Nanobody design against an enterobacterial acyl carrier protein

The target is an acyl carrier protein from Enterobacterales. The site considered here spans a short strand, parts of its helices and the neighbouring loops.

Target sequence: MSQVTDTAVRDFVKNELPLVTTLFLKKVDVDDQFALQELHEADDLAEMAAKYFSRFNVQSAPFSLENYFPWKTPTLLCRKPINQDKKPLTINMFIESARAGKWLYG

Starting nanobody (VHH) sequence: QVQLVESGGGLVQPGGSLRLSCAASGFTLSDYINIWVRQAPGKGPEWIAYILKGYIVNRDDSTKGRFTISRDNAKNTLYLQMTSLKPEDTALYYCARRDPQYPGLDYRGPGTQVTVSS

Predicted complex (target, then binder):
Amino acid sequence: MSQVTDTAVRDFVKNELPLVTTLFLKKVDVDDQFALQELHEADDLAEMAAKYFSRFNVQSAPFSLENYFPWKTPTLLCRKPINQDKKPLTINMFIESARAGKWLYG
Amino acid sequence: QVQLVESGGGLVQPGGSLRLSCAASGFTLSDYINIWVRQAPGKGPEWIAYILKGYIVNRDDSTKGRFTISRDNAKNTLYLQMTSLKPEDTALYYCARRDPQYPGLDYRGPGTQVTVSS
């Protein structure tokens, strides 16, 4: 798989997810290793993933949203640090799966 | 008791603007995810935008940058600035909150009607 293919997957994932800004309306950019669940709800990630599987001809089995959600986030109500019990979902996982033609991570 | 009360809706001509307000009481907005949702007749609810951990997420591509969510922590009030309104924006608009630890919305307001018509 060429680097052009990786860039196309990265751009697709970023463009198919809702725009995220700071409260001052500055766009937030994430790297390929960032857990997308930190910024995005399950429905948005599922919709993007479905389009990704079709767009890049990637076999979707065994992709299951249950492996990635619910994702825990802290509140300002003095919560203890949260350990995640679900897998991170990252842009790199979409890139590697596109290279393989099938979802590699479950 | 937890309450969310919307205001600022009404009848407006295409191309017009409205600013919706959502006054929260019984909790602090910044402790929760704050969402604006709309529901047009015969359609399911659409999440327009929300504030998560100090970030704004614009979910609804149909608004295409015409709607801006904001929050005034001192007034404990969430806002939706709507511009360039179109007839397809006609809907019941309500604010809601979500506890970040759990899926789904746990409280919503009764909503304010926005009607865009000539």

All structures and binding outcomes described here come from computational prediction, not from measurement. Residues are numbered sequentially along each chain, without an antibody numbering scheme. Mutations are always in the binder, and each candidate is made from, and compared with, the best design so far, called the reference.

1. D31→K + I56→A + P100→V reverses a charge in CDR1, shortens a CDR2 side chain and replaces a CDR3 proline. The starting design has no reliable placement on the target, so the old residues have no assignable partners. Predicted affinity is lower. The candidate is not reliably placed either, and the three effects cannot be separated.

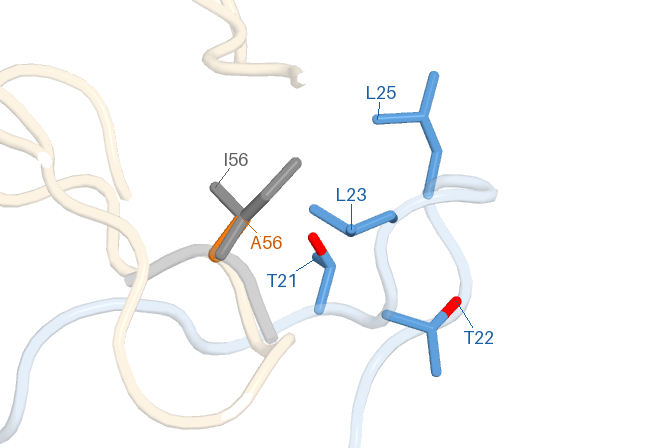
I56→A with target T21, T22, L23 and L25, showing the old side chain in gray, the new one in orange and target residues in blue. Each close-up shows one of several predicted models, with close polar atoms joined by dashes; the discussion ignores those that don't recur across predictions.

2. Y55→Q + I56→T makes two adjacent CDR2 residues, both without known contacts, smaller and more polar. The modelled interaction gets weaker. Lost hydrophobic surface may be responsible, but the pose is too uncertain to tell.

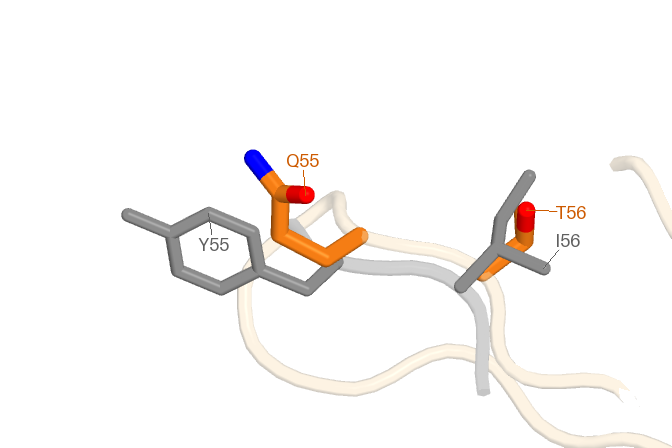
Y55→Q + I56→T, with the old binder overlaid on the new pose and no target residue near enough to draw.

3. Y50→F + R59→Y removes a hydroxyl and a positive charge from CDR2, at positions whose partners are undefined. This candidate is inferior by the score. No dependable binding mode emerges to explain why.

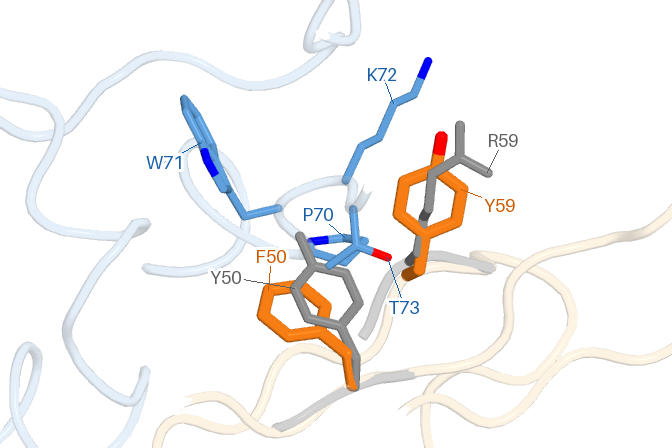
Y50→F + R59→Y with target P70, W71, K72 and T73, the old binder overlaid on the new pose.

4. P100→V, now alone, exchanges a rigid CDR3 proline of unknown contacts for a branched side chain. The mutation is expected to reduce affinity. Altered loop shape is a possible cause, though the complex remains unresolved.

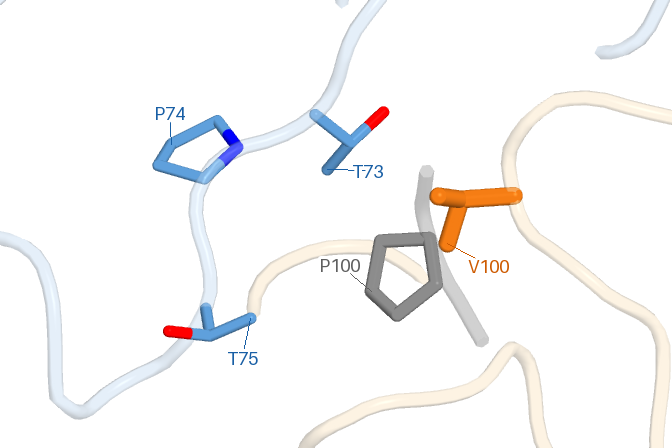
P100→V with target T73, P74 and T75.

5. I56→Y puts an aromatic ring in place of the CDR2 isoleucine, which has no established partner. Predicted affinity falls, and there are no trustworthy contacts to interpret.

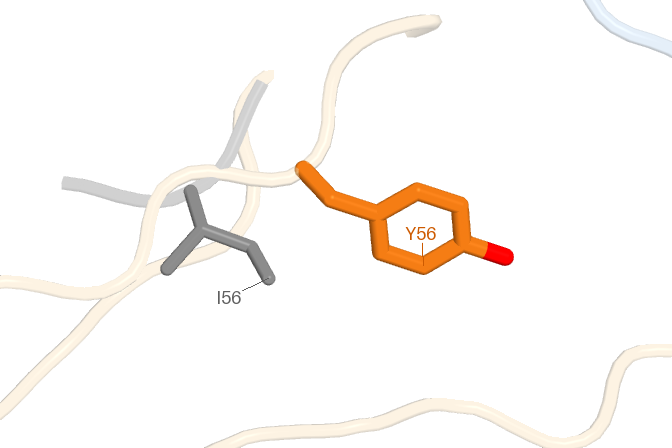
I56→Y, with the old binder superposed on the new pose and no target residue within drawing range.

6. Y55→H gives the preceding position, likewise unplaced, a smaller and more polar ring. The change is predicted to destabilize the complex. How the binder sits remains unclear.

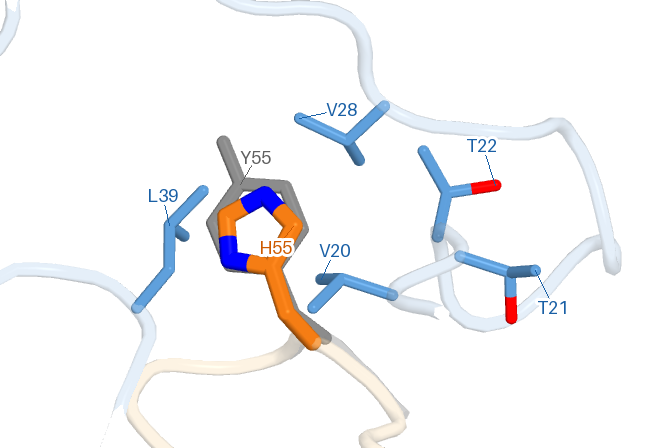
Y55→H with target V20, T21, T22, V28 and L39.

7. D31→R + I56→V + Q101→L makes CDR1 more positive, trims CDR2 and makes CDR3 more hydrophobic, all at positions without defined contacts. The result is inferior by the score. With the pose still uncertain, no single mutation can be blamed.

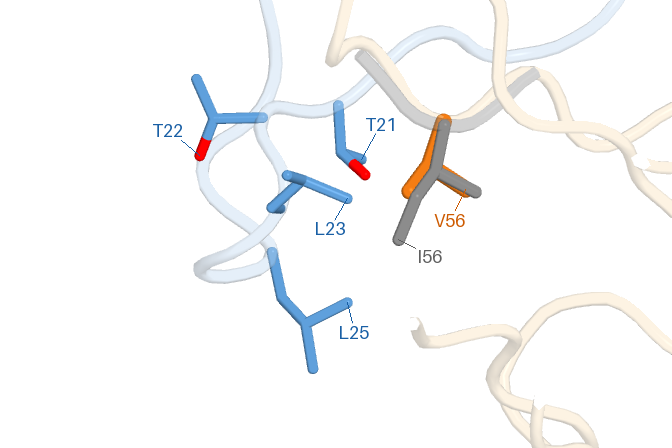
I56→V with target T21, T22, L23 and L25.

8. I56→Q swaps the same unplaced isoleucine for a flexible amide. The modelled interaction weakens, again without a credible pose. Since tyrosine also does worse, isoleucine's branched shape may suit this position.

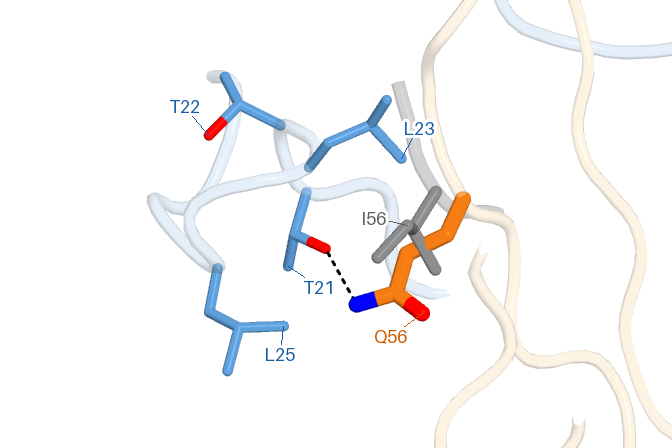
I56→Q with target T21, T22, L23 and L25.

9. L52→K replaces a CDR2 leucine of undefined contacts with a long, positively charged side chain. Predicted affinity is far higher, and this candidate becomes the reference. The binder now has a well-defined pose, in which K52 forms a salt bridge with target E41, hydrogen-bonds to the backbone of target Q37 and H40, and lies against L39. Its amine probably anchors the complex by satisfying a carboxylate and backbone carbonyls together, which leucine cannot do.

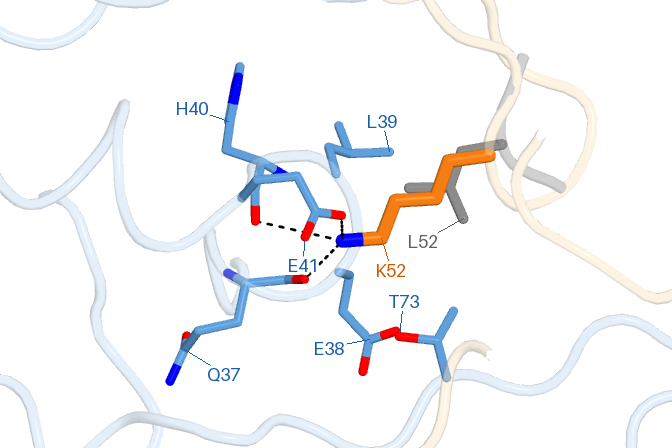
L52→K with target Q37, E38, L39, H40, E41 and T73.

10. D31→N + Y50→L + G54→F alters CDR1 and CDR2. In the reference, D31 grazes target T75 and L76, Y50 rests on target E41 and hydrogen-bonds to its backbone, and G54 brushes target L23. Predicted affinity is about the same, so the reference stays. L50 keeps the packing without the hydrogen bond, while N31 and F54 make only glancing contacts. Binder W47 gains contact with target P18 and D44, and K52 trades its bonds to target Q37 and H40 for one to the L39 backbone. Gains and losses may cancel.

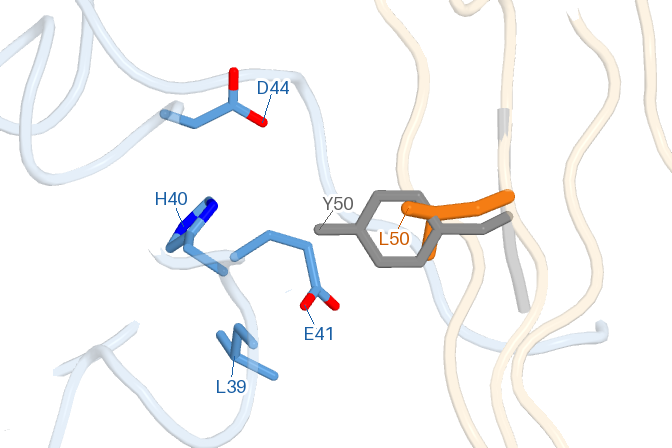
Y50→L with target L39, H40, E41 and D44.

11. G54→N adds a side chain to the glycine that skims target L23. The modelled interaction is essentially unchanged, and the mutation is not kept. N54 packs against L23 and pairs with it backbone to backbone. However, binder K52 and T68 lose their packing on target L39 and L25, respectively, which plausibly offsets the gain.

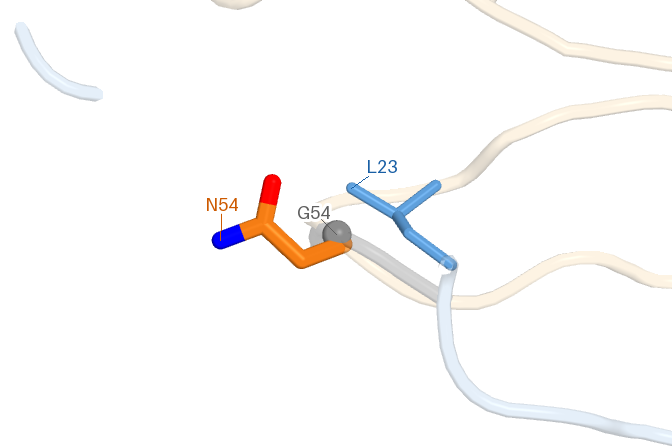
G54→N with target L23.

12. N58→H changes a CDR2 residue whose contact is a main-chain hydrogen bond with target L19. The mutation is expected to enhance affinity and is carried forward. H58 retains that bond, lies against target L19 and T21, and hydrogen-bonds to T21. The imidazole seems suited to this end of the target strand because it offers both a flat packing face and polar nitrogens.

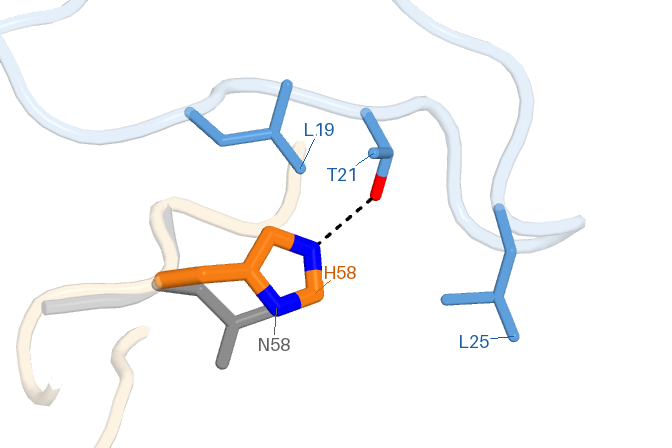
N58→H with target L19, T21 and L25.

13. R98→T replaces the CDR3 arginine that forms a salt bridge with target E41. The modelled interaction gets weaker. T98 makes no lasting contact, and a new hydrogen bond from the binder's P100 backbone to target T73 apparently fails to compensate. Threonine probably lacks the reach and charge this acidic surface calls for.

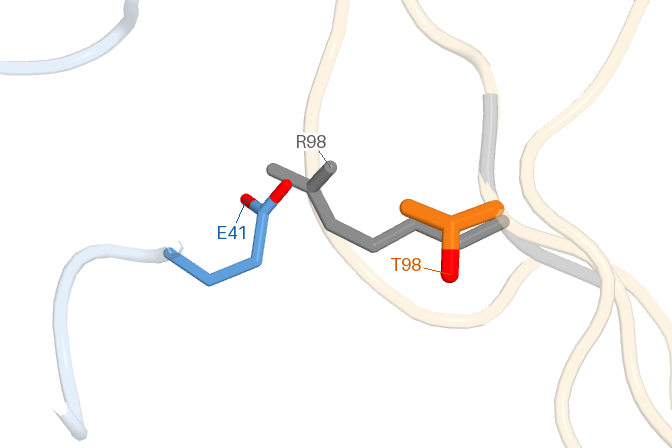
R98→T with target E41.

14. Y50→F + I56→N + P100→L changes three interface residues. Y50 contacts target E41 and bonds to its backbone, I56 pairs with the main chain of target T21 while resting on L23, and P100 sits against target T73. Predicted affinity is far lower, and the binder loses its defined pose. Removing a hydroxyl, making a hydrophobic contact polar and loosening CDR3 could each contribute.

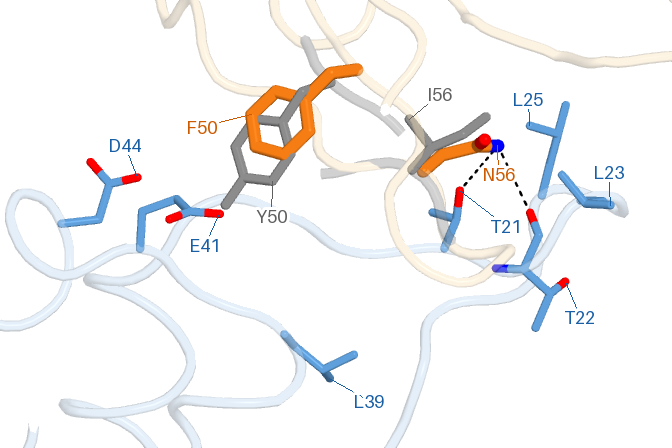
Y50→F + I56→N with target T21, T22, L23, L25, L39, E41 and D44.

15. I33→T + R98→K alters two neighbours of target E41: I33 in CDR1 just reaches it, and R98 pairs with its charge. The combination is predicted to stabilize the complex and becomes the reference. T33 packs against E41 and hydrogen-bonds to it, while K98 lies along E41 and forms a salt bridge with target D43. Binder W47 and Y50 gain contacts with target D43 and D44, respectively, although some others lapse, including the bond from K52 to target Q37. Engaging more of the acidic patch may explain the gain, which belongs to the pair jointly.

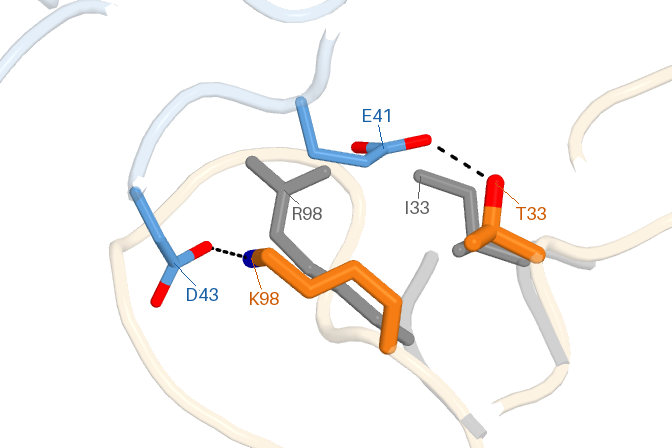
I33→T + R98→K with target E41 and D43, the old binder overlaid on the new pose.

16. Q101→N removes one methylene from a CDR3 residue that lightly touches target F69 and P70. The modelled interaction gets much weaker. N101 actually packs more closely on both and hydrogen-bonds to the backbone of target W71. Elsewhere, binder T33 loses target E41 and Y50 loses its bond to that residue's backbone, while K98 gains a salt bridge to it. The closer local fit may come at the cost of the hydrogen bonds around E41.

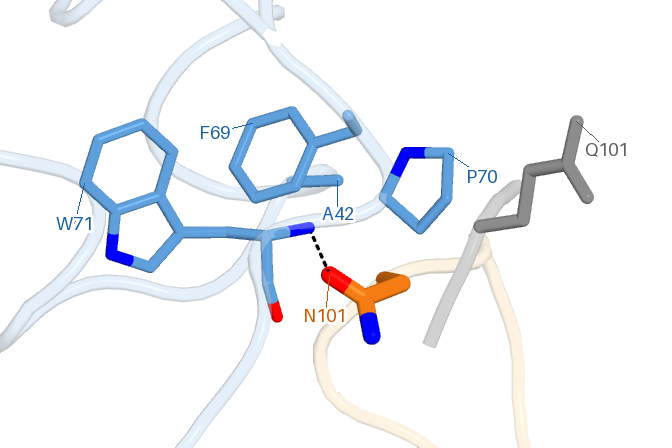
Q101→N with target A42, F69, P70 and W71.

17. G54→D + H58→N + Q101→N adds an acid, restores the original residue 58 and repeats the shortening at 101. Beforehand, G54 grazes target T22 and L23, H58 engages target L19 and T21, and Q101 brushes target F69 and P70. The candidate is far inferior by the score. D54 gains packing and a main-chain bond with L23, but N58 keeps only its main-chain bond to L19, and N101 scarcely reaches P70. Candidates 12 and 16 make both asparagines likely contributors; the effect of D54 is unknown.

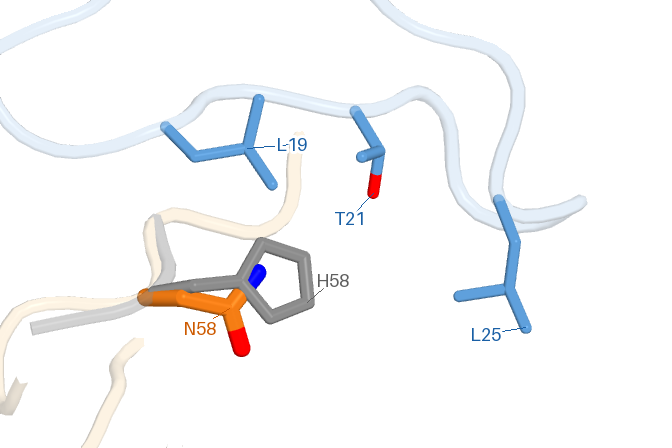
H58→N with target L19, T21 and L25.

18. K53→G + P100→V + Y102→G removes two large side chains and a proline. K53 in CDR2 forms a salt bridge with target E38 and leans on T73; in CDR3, P100 skims target P70 and Y102 has no consistent partner. Predicted affinity is higher, and all three mutations are kept. The new residues touch the target only lightly: G53 at T73 and P74, V100 at F69 to W71, and G102 at A42 and D43. Binder K52 regains its bond to the target Q37 backbone, and P103 settles against target A42. Less bulk and more flexibility may let these neighbours seat better.

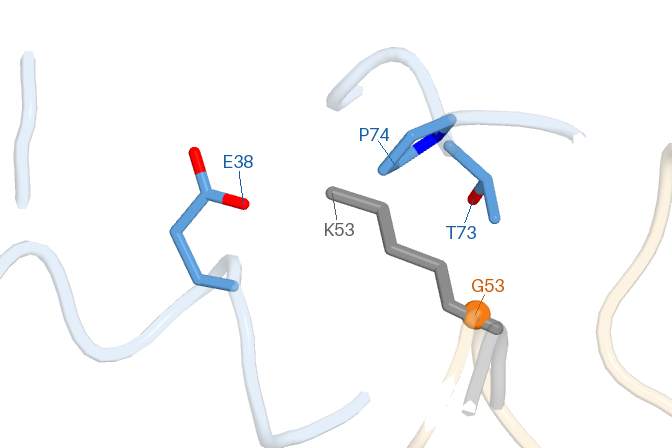
K53→G with target E38, T73 and P74.

19. T33→V + K98→R replaces the threonine that hydrogen-bonds to target E41 and the lysine that pairs with target D43. The mutations are expected to reduce affinity, so the reference stands. V33 has no stable contact, R98 pairs with E41 instead of D43, and binder W47 and Y50 lose their D43 packing and D44 hydrogen bond, respectively. Despite new bonds from Y50 and K52 to the target backbone, this largely reverses candidate 15, supporting the idea that broad coverage of the acidic patch matters.

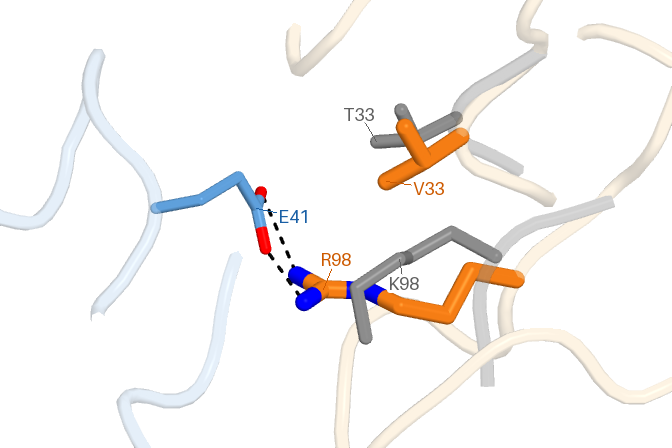
T33→V + K98→R with target E41, the old binder superposed on the new pose.

The best design overall is candidate 18, which carries I33→T + L52→K + K53→G + N58→H + R98→K + P100→V + Y102→G. Its predicted affinity is far higher than that of the start, and its interface is modelled with confidence.

Final sequence: QVQLVESGGGLVQPGGSLRLSCAASGFTLSDYTNIWVRQAPGKGPEWIAYIKGGYIVHRDDSTKGRFTISRDNAKNTLYLQMTSLKPEDTALYYCARKDVQGPGLDYRGPGTQVTVSS

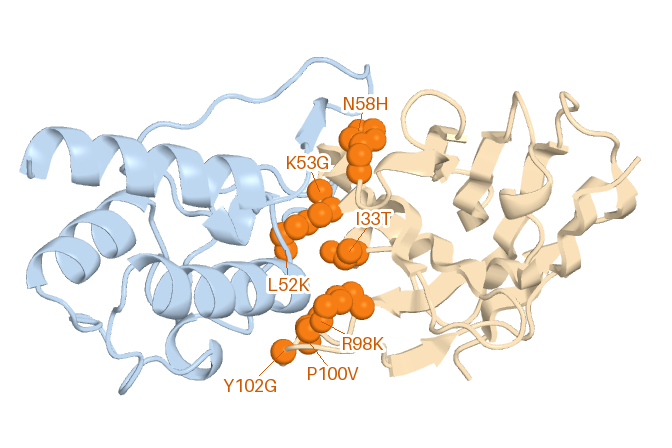
The whole final complex, with the target in pale blue, the binder in pale orange and side chains that differ from the start as orange spheres.

The predictions favor, above all, a binder that complements target E41, D43 and D44. Lysine at binder position 52 is the clearest anchor, reaching both E41 and the nearby backbone. A small hydrogen-bonding threonine at 33 together with lysine at 98 covers E41 and D43, and does better than a hydrophobic residue paired with arginine. Binder W47 adds packing on D43, while Y50 and R59 meet D44 with a hydrogen bond and a salt bridge.

Along target L19 to L23, the models favor main-chain pairing through binder positions 54, 56 and 58, with hydrophobic isoleucine at 56 and histidine at 58. The aromatic ring of binder Y55 covers target V20, V28 and L39. Glycines at 53 and 102 with valine at 100 are supported only as a set, since that valine alone lowers predicted affinity in the starting design.

The predictions argue against a short, neutral residue at binder position 98, asparagine at 101, and more polar replacements at 55 or 56. They also disfavor gaining a local contact at the expense of the hydrogen bonds around target E41.